A methionine on a short helix is the landmark of this site on the calcium uniporter regulatory subunit MCUb, from Theria. Around it lie aromatic side chains, prolines and a few polar groups, against which a 94-residue minibinder was modelled. Every structure and outcome described here was computed, and none was measured in the laboratory.

Target sequence, possibly a single domain: QVLCVKLCESLKCYQAHLYSTVAPPDEVTVSYRHGLPLITLTLPSRNERCQFVVKPMLSTVGSFLQDVQNEDKGVKNAAIFTADGSEIATSTLMGFLLMNDFKLVINKITYDVQCP

Starting binder: SKLEKILKGEDPELVDFLKSQFAAVKEEFKEKNKNGSYTSEELTKLFKQIAPKRQEPFMNYLKKYPEPKADKYFAIYVLYKKEARKEAIEEILN

Here is the predicted structure of the unmutated complex.
């Protein structure tokens, strides 16, 4: 995930220059770049957005949540739920998750995530 | 069409799977809409309720491929779904 962090930092710096007077949005988004899903979120200990590159048929919910926690030790707990509120098992492939809208919970804050 | 452009040069099995799956999604979409919503936003919500019902068979189909190919086919699915939704909604609103 070192490459993923490097790409996210570069994108944040470039976008920040284009929108320097606007505070980063406190939302979680899914987008696609070069055929791979990107999950963008604001880490609780940072005032900048970070993008996580996800391999939908390799990465699991658990590995994604661990990557988030590794990037910011201020993430004390995190979980993913279906849009109707059922917790999603950490062994679930991210590809299953990313086909649907879902909820991401970080430090008891719930983000409603719309998938494309 | 844009759907055919997305599928150009792709594995015939993938092409057949995507066409069959989204033909079934479109059929259910039309059936559920005959007494339902008519705004673009309402139709988008309806499509998002219907399409996920067929996701597990596609994900299971992808598991037979090595990871780079499976990730590529997943990206094609996402693009195809987006355009199929757009086309299905346009057919109803015109």
């Amino acid at each position: 995930q070192v490459l993923c962090v490097k790409l996210c930092e570069s994108l944040k710096c470039y976008q920040a220059h284009l929108y320097s007077t606007v505070a980063p949005p406190d939302e979680v988004t899914v987008s696609y770049r070069h055929g791979l899903p990107l999950i963008t979120l604001t880490l609780p200990s940072r005032n900048e957005r970070c993008q996580f590159v996800v391999k939908p048929m390799l990465s699991t919910v658990g590995s994604f949540l661990q990557d988030v926690q590794n990037e910011d030790k201020g993430v004390k707990n995190a979980a993913i739920f279906t849009a109707d509120g059922s917790e999603i098992a950490t062994s679930t492939l991210m590809g299953f998750l990313l086909m649907n809208d879902f909820k991401l919970v970080i430090n008891k804050i719930t983000y409603d995530v719309q998938c494309p | 069409s844009k759907l055919e452009k997305i599928l150009k040069g792709e594995d015939p099995e993938l092409v057949d799977f995507l066409k069959s799956q989204f033909a079934a999604v479109k059929e259910e979409f039309k059936e559920k809409n005959k007494n339902g919503s008519y705004t673009s936003e309402e139709l988008t919500k309806l499509f998002k309720q219907i399409a996920p019902k067929r996701q597990e068979p596609f994900m299971n189909y992808l598991k037979k491929y090595p990871e780079p190919k499976a990730d590529k086919y997943f990206a094609i699915y996402v693009l195809y779904k987006k355009e199929a939704r757009k086309e299905a909604i346009e057919e109803i609103l015109n």

The binder faced the site with its third and fourth helices. Its Q55, F58, M59, F74 and Y77 surrounded that methionine, the target's M99, while its K48 and E67 formed salt bridges with the target's D101 and K55, respectively. A script chose the swaps, all in the binder, and each mutant was compared with the parent, the best design up to that point.

The first mutant, K2I, replaced a helix 1 lysine that made no lasting contact with the target. The predicted interaction was essentially unaffected, and the parent was kept. Isoleucine made no contact either, so the position probably lay too far away to matter.

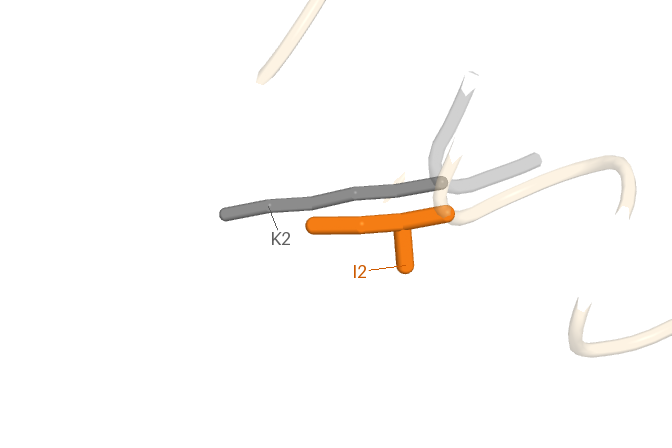
K2I, with no target residue near enough to draw; close-ups show the old side chain in gray, the new in orange and target residues in blue. Dashes in these pictures mark polar contacts in a single prediction; the text goes by what most predictions agree on, which may be fewer bonds.

D71A+F74V shortened two side chains on helix 4. D71 had touched the target's K55 and P56 and hydrogen-bonded to its M57 backbone, while F74 had rested against its Y32, P56, G95 and M99. In silico, the pair lowered affinity sharply and was discarded. No reliable bound arrangement emerged. Losing both an aromatic ring and a polar anchor could explain this, although their shares could not be separated.

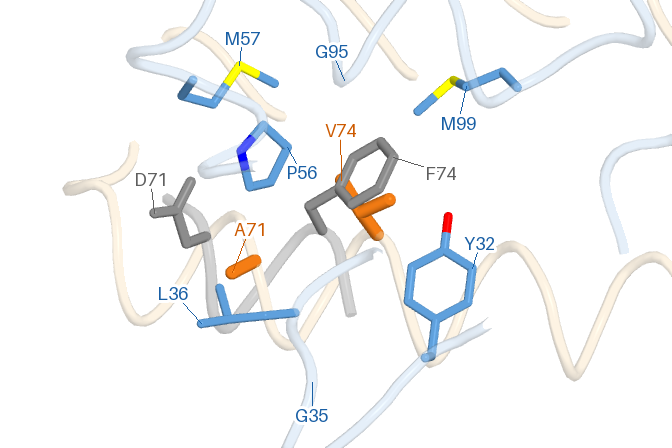
D71A+F74V beside the target's Y32, P56, M57, G95 and M99.

D16N+S37N altered helix 2 and a loop, at positions clear of the target. Predicted recognition improved, and this mutant became the parent. Neither asparagine reached the target, although the binder's F74 gained contact with the target's L98. Any effect was presumably indirect, and neither swap could be credited alone.

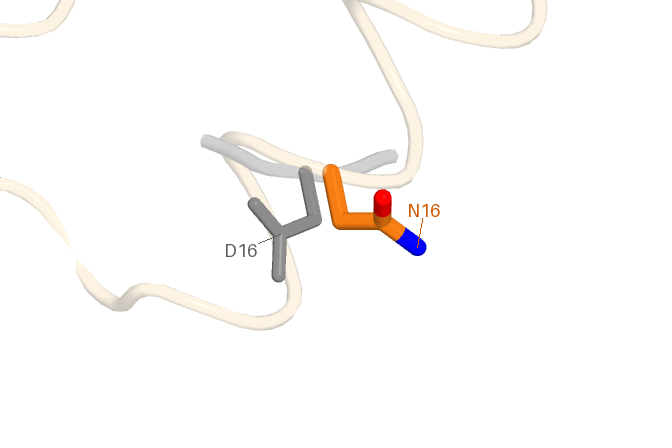
D16N, with no target residue close enough to show.

Q55D changed a helix 3 glutamine that lay against the target's M99 and hydrogen-bonded to its N100. Modeling suggested that the binder lost affinity, so glutamine stayed. Aspartate still touched M99 but lacked the bond, and the binder's K48 and D71 also lost contacts. Being shorter and unable to donate a hydrogen bond, it probably made a poor partner for N100.

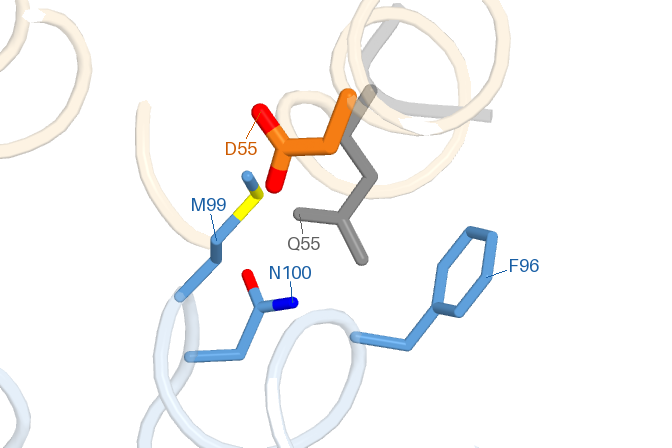
Q55D with the target's F96, M99 and N100.

D71L replaced the helix 4 aspartate, which in this parent touched the target's L36, K55 and P56 and bonded to its M57 backbone. The computed binding outlook was strongly negative, and the mutant was dropped. It could not be placed on the target with confidence. Leucine's side chain cannot hydrogen-bond, and this parent may have depended on that link.

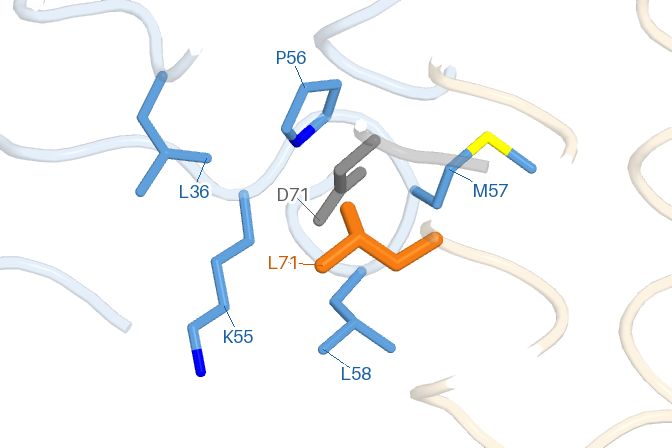
D71L near the target's L36, K55, P56 and M57.

E56L exchanged a helix 3 glutamate that leaned on the target's F96. Predicted binding went down, and the parent stood. Leucine did not stay in contact with the ring, and the binder's F74 lost the target's L98. A shorter, branched side chain may have reached F96 less easily, despite being more hydrophobic.

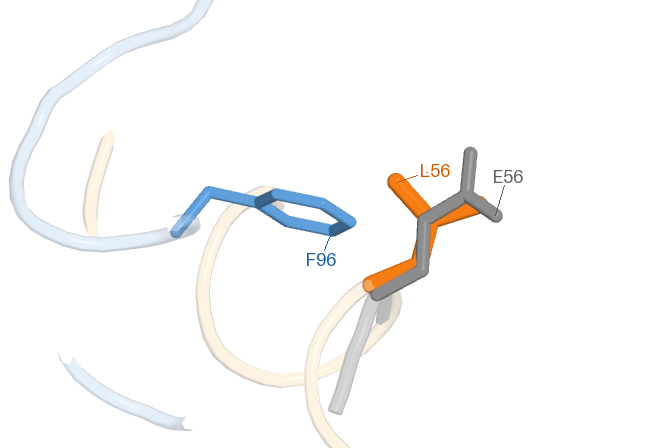
E56L beside the target's F96.

K81R swapped a helix 4 lysine that hydrogen-bonded to the backbone of the target's M99. The modelled interaction benefited, and the swap was carried forward. Arginine kept the bond and also nestled against M99, plausibly because its broad guanidinium group offers both donors and a flat surface. Meanwhile, the binder's D71 lost its contact with the target's K55 and its bond to M57.

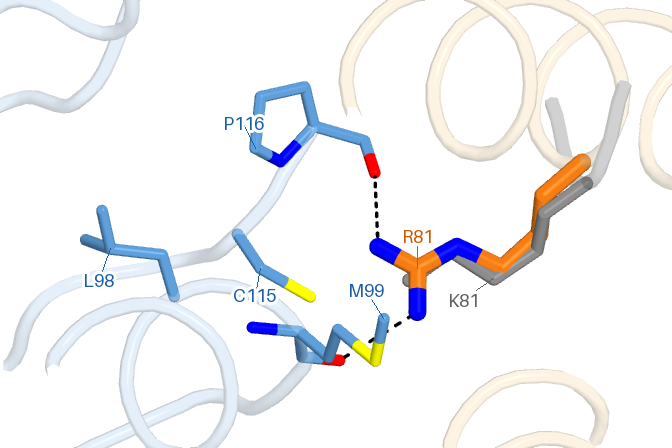
K81R with the target's L98, M99, C115 and P116.

D71L was then made in the new parent, where the aspartate touched only the target's L36. In silico, affinity fell, though less severely than before, and the swap was rejected. Leucine lay against the target's L36 and P56. The milder penalty may have reflected the absence of a backbone bond to lose, but the contacts did not explain the remaining loss.

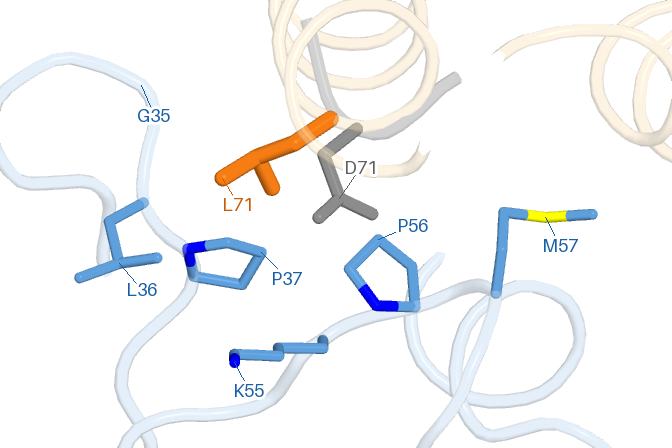
D71L among the target's L36, P37, K55 and P56.

E56Q+D71L combined that swap with a change to the helix 3 glutamate; the original residues touched the target's F96 and L36, respectively. Predicted recognition about equalled that of the parent, which was retained. Glutamine kept F96, leucine met the target's L36, P37 and P56, and the binder's F58 slipped off the target's M99. Comparison with the preceding mutant suggested that E56Q offset the leucine's cost, by a route that was unclear.

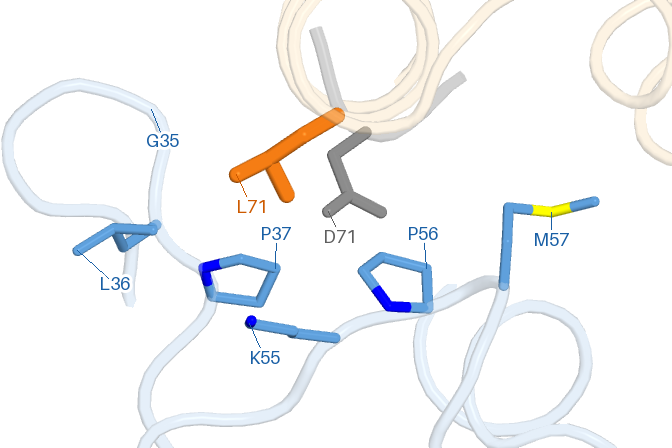
The D71L swap of E56Q+D71L, near the target's L36, P37 and P56.

P52A removed a helix 3 proline that sat against the target's N100. Modeling suggested a gain in affinity, and this mutant became the parent. Alanine only grazed N100, but the binder's Q55 acquired a hydrogen bond to the target's M99 backbone. Proline disrupts helical hydrogen bonding, so its removal may have let the helix present Q55 more favorably.

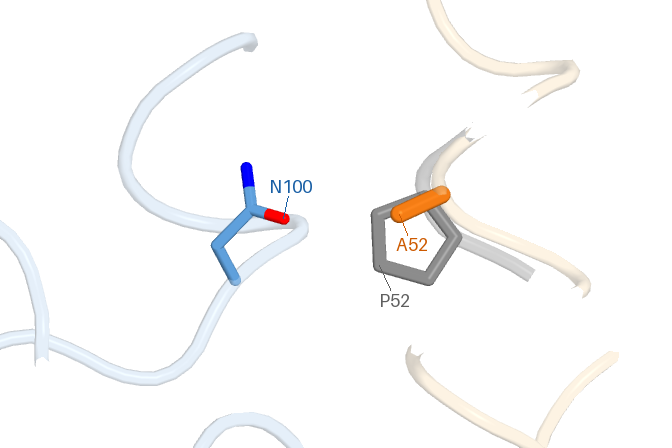
P52A next to the target's N100.

K82Q neutralized a helix 4 lysine in contact with the target's P116. The computed binding outlook was neutral, and the parent remained. Glutamine no longer held P116, suggesting that this peripheral contact contributed little.

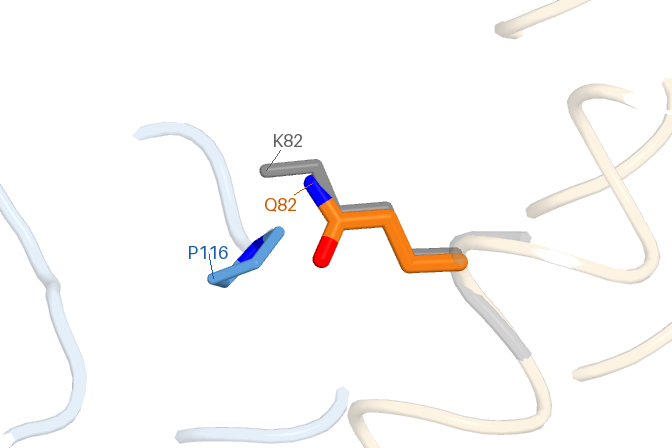
K82Q next to the target's P116.

K63E reversed the charge of a helix 3 residue that just brushed the target's M57. Predicted binding stayed about level, and the swap was not adopted. Glutamate brushed M57 just as lightly, so charge seemed unimportant here.

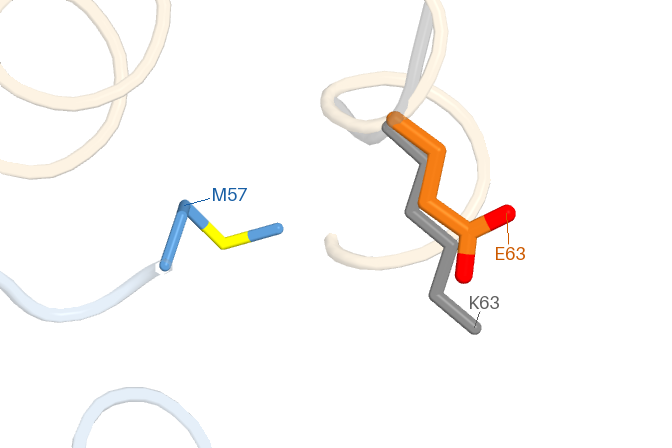
K63E beside the target's M57.

E56Q was next made alone, replacing the glutamate that rested on the target's F96. The modelled interaction was largely unaffected, leaving the parent in place. Glutamine made only glancing contact with F96, while the binder's M59 picked up the target's L93. Taken with E56L, this suggested that a long polar side chain suited the position, whether charged or not.

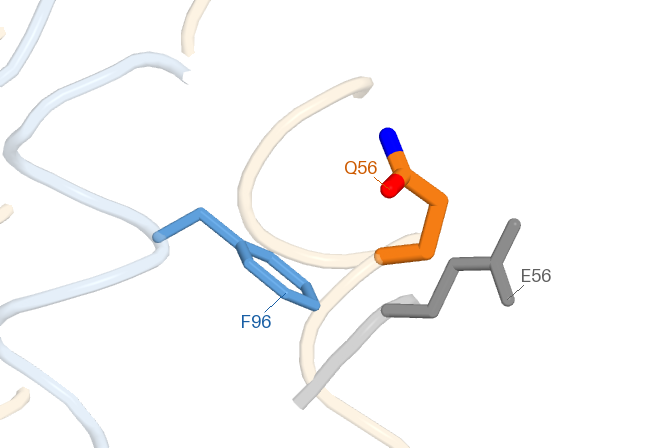
E56Q beside the target's F96.

M59P+E67A altered both interface helices. M59 had lain across the target's M57, G95, F96 and M99, and E67 had touched its L58 and formed a salt bridge with its K55. In silico, affinity dropped steeply, and both swaps were discarded. Proline kept only F96 and M99, alanine lost hold of the target, and the contacts of the binder's E56 and D71 were disturbed. Helix distortion, reduced nonpolar contact and the lost ion pair could each have contributed.

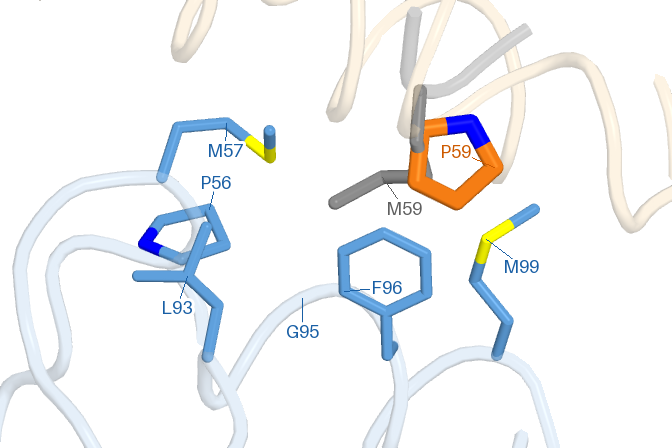
The M59P swap of M59P+E67A, facing the target's M57, G95, F96 and M99.

D71Y replaced the helix 4 aspartate, which now touched the target's L36 and formed a salt bridge with its K55. Predicted recognition was poorer than in the parent, which was kept. Tyrosine spread over the target's L36, K55, P56 and M57, but the bridge was gone and the binder's E67 no longer lay against K55. The broader contact apparently did not repay those losses.

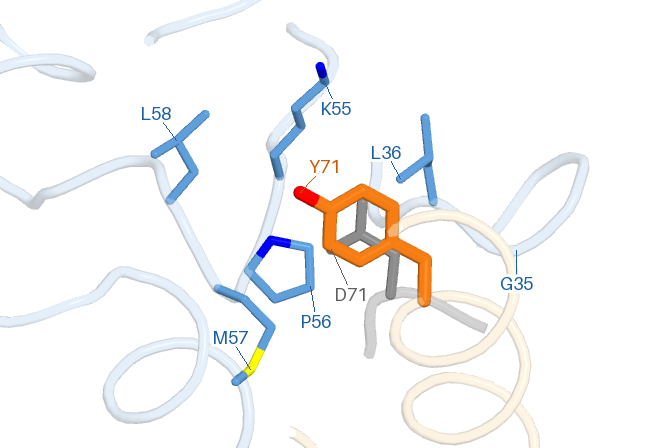
D71Y against the target's L36, K55, P56 and M57.

L62K put a charge on helix 3 where leucine had lain against the target's M57. Modeling suggested a large loss of affinity, and the mutant was rejected. Lysine made no persistent contact, and the binder's Q55 and V78 lost, respectively, the bond to the target's M99 backbone and the contact with its P116. The methionine probably needed a nonpolar neighbor, since burying an unpaired charge is costly.

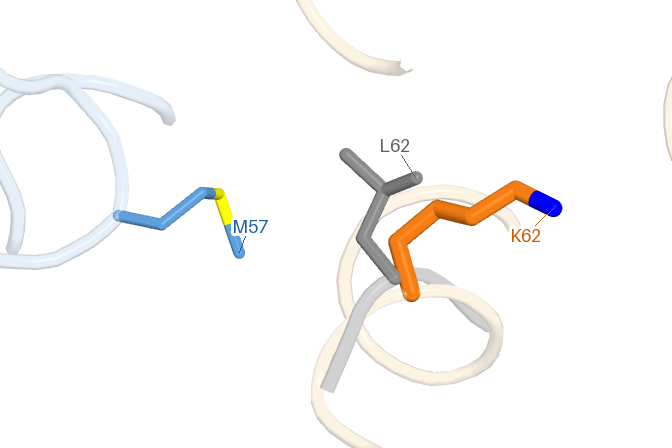
L62K beside the target's M57.

K48M+F58Y changed two helix 3 residues. K48 had formed a salt bridge with the target's D101 and both touched its C115 and bonded to that residue's backbone, whereas F58 only skimmed its M99. The computed binding outlook was negative, so neither swap was kept. Methionine merely brushed C115, tyrosine still skimmed M99, and contacts shifted along helix 4. Loss of the lysine's polar links was the likelier cause, although no mutant isolated it.

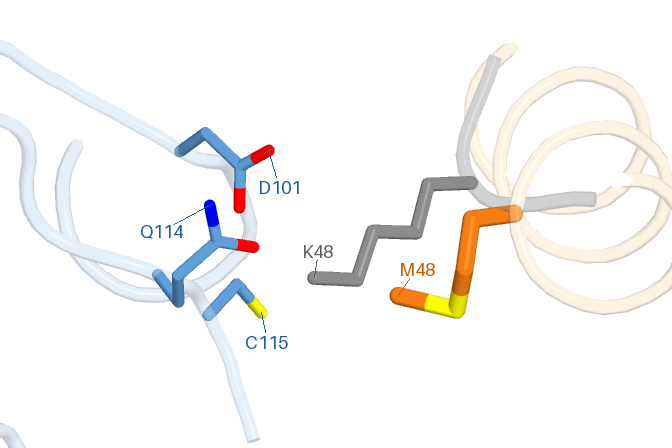
The K48M swap of K48M+F58Y, near the target's D101, Q114 and C115.

R54Y+D71L replaced a helix 3 arginine that had no stable target contact and the aspartate that touched the target's L36 and paired with its K55. Predicted binding went up, and both swaps were retained. Tyrosine stayed off the target, while leucine settled against its L36, P37 and P56. The binder's M59 gained the target's L93 and its F74 gained L98, although its E67 lost the salt bridge and its K82 left P116. Wider nonpolar contact may have outweighed the lost ion pairs. Because D71L alone had fared worse in earlier parents and R54Y was never tried alone, the gain could be assigned only to the pair.

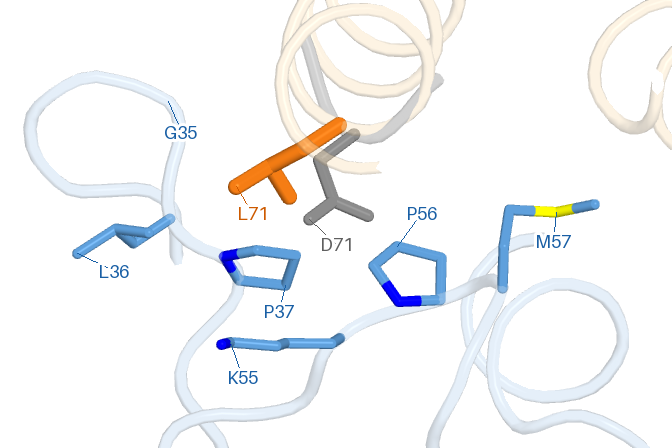
The D71L swap of R54Y+D71L, against the target's L36, P37 and P56.

This mutant was the best design overall, carrying D16N+S37N+P52A+R54Y+D71L+K81R. Its interface was modelled with confidence, and its predicted binding was far better than that of the starting design.

Final binder: SKLEKILKGEDPELVNFLKSQFAAVKEEFKEKNKNGNYTSEELTKLFKQIAAKYQEPFMNYLKKYPEPKALKYFAIYVLYRKEARKEAIEEILN

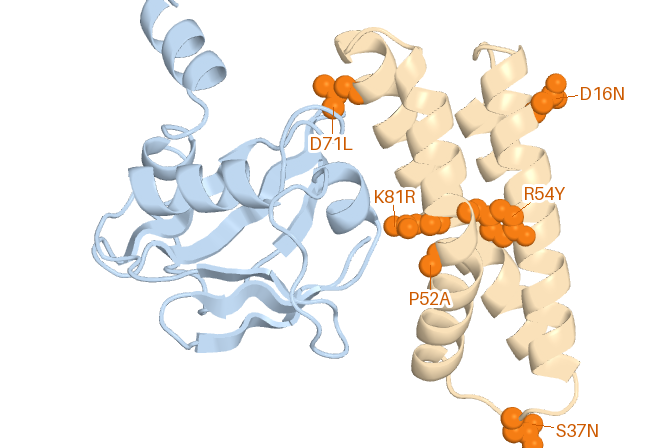
The final complex, with the target in pale blue, the binder in pale orange and the side chains that differ from the start as orange spheres.

The predictions favored a nonpolar core over the target's M57, F96 and M99, supplied by the binder's M59, L62 and F74 and flanked by its Y77 and V78. The evidence was most direct for L62, since M59 and F74 were changed only in pairs. At the rim, the models preferred long hydrogen-bond donors: glutamine at binder position 55 for the target's N100 and M99, arginine at 81 for the M99 and P116 backbone, and probably lysine at 48 for D101 and C115. Binder position 52 did better with alanine than proline, and 56 accepted glutamate or glutamine. Position 71 depended on context, with leucine beside the target's L36, P37 and P56 tolerated or favored only alongside another swap.

The predictions argued against lysine at binder position 62, aspartate at 55, leucine at 56 and tyrosine at 71. They also disfavored shrinking 71 and 74 together, combining proline at 59 with alanine at 67, and pairing methionine at 48 with tyrosine at 58.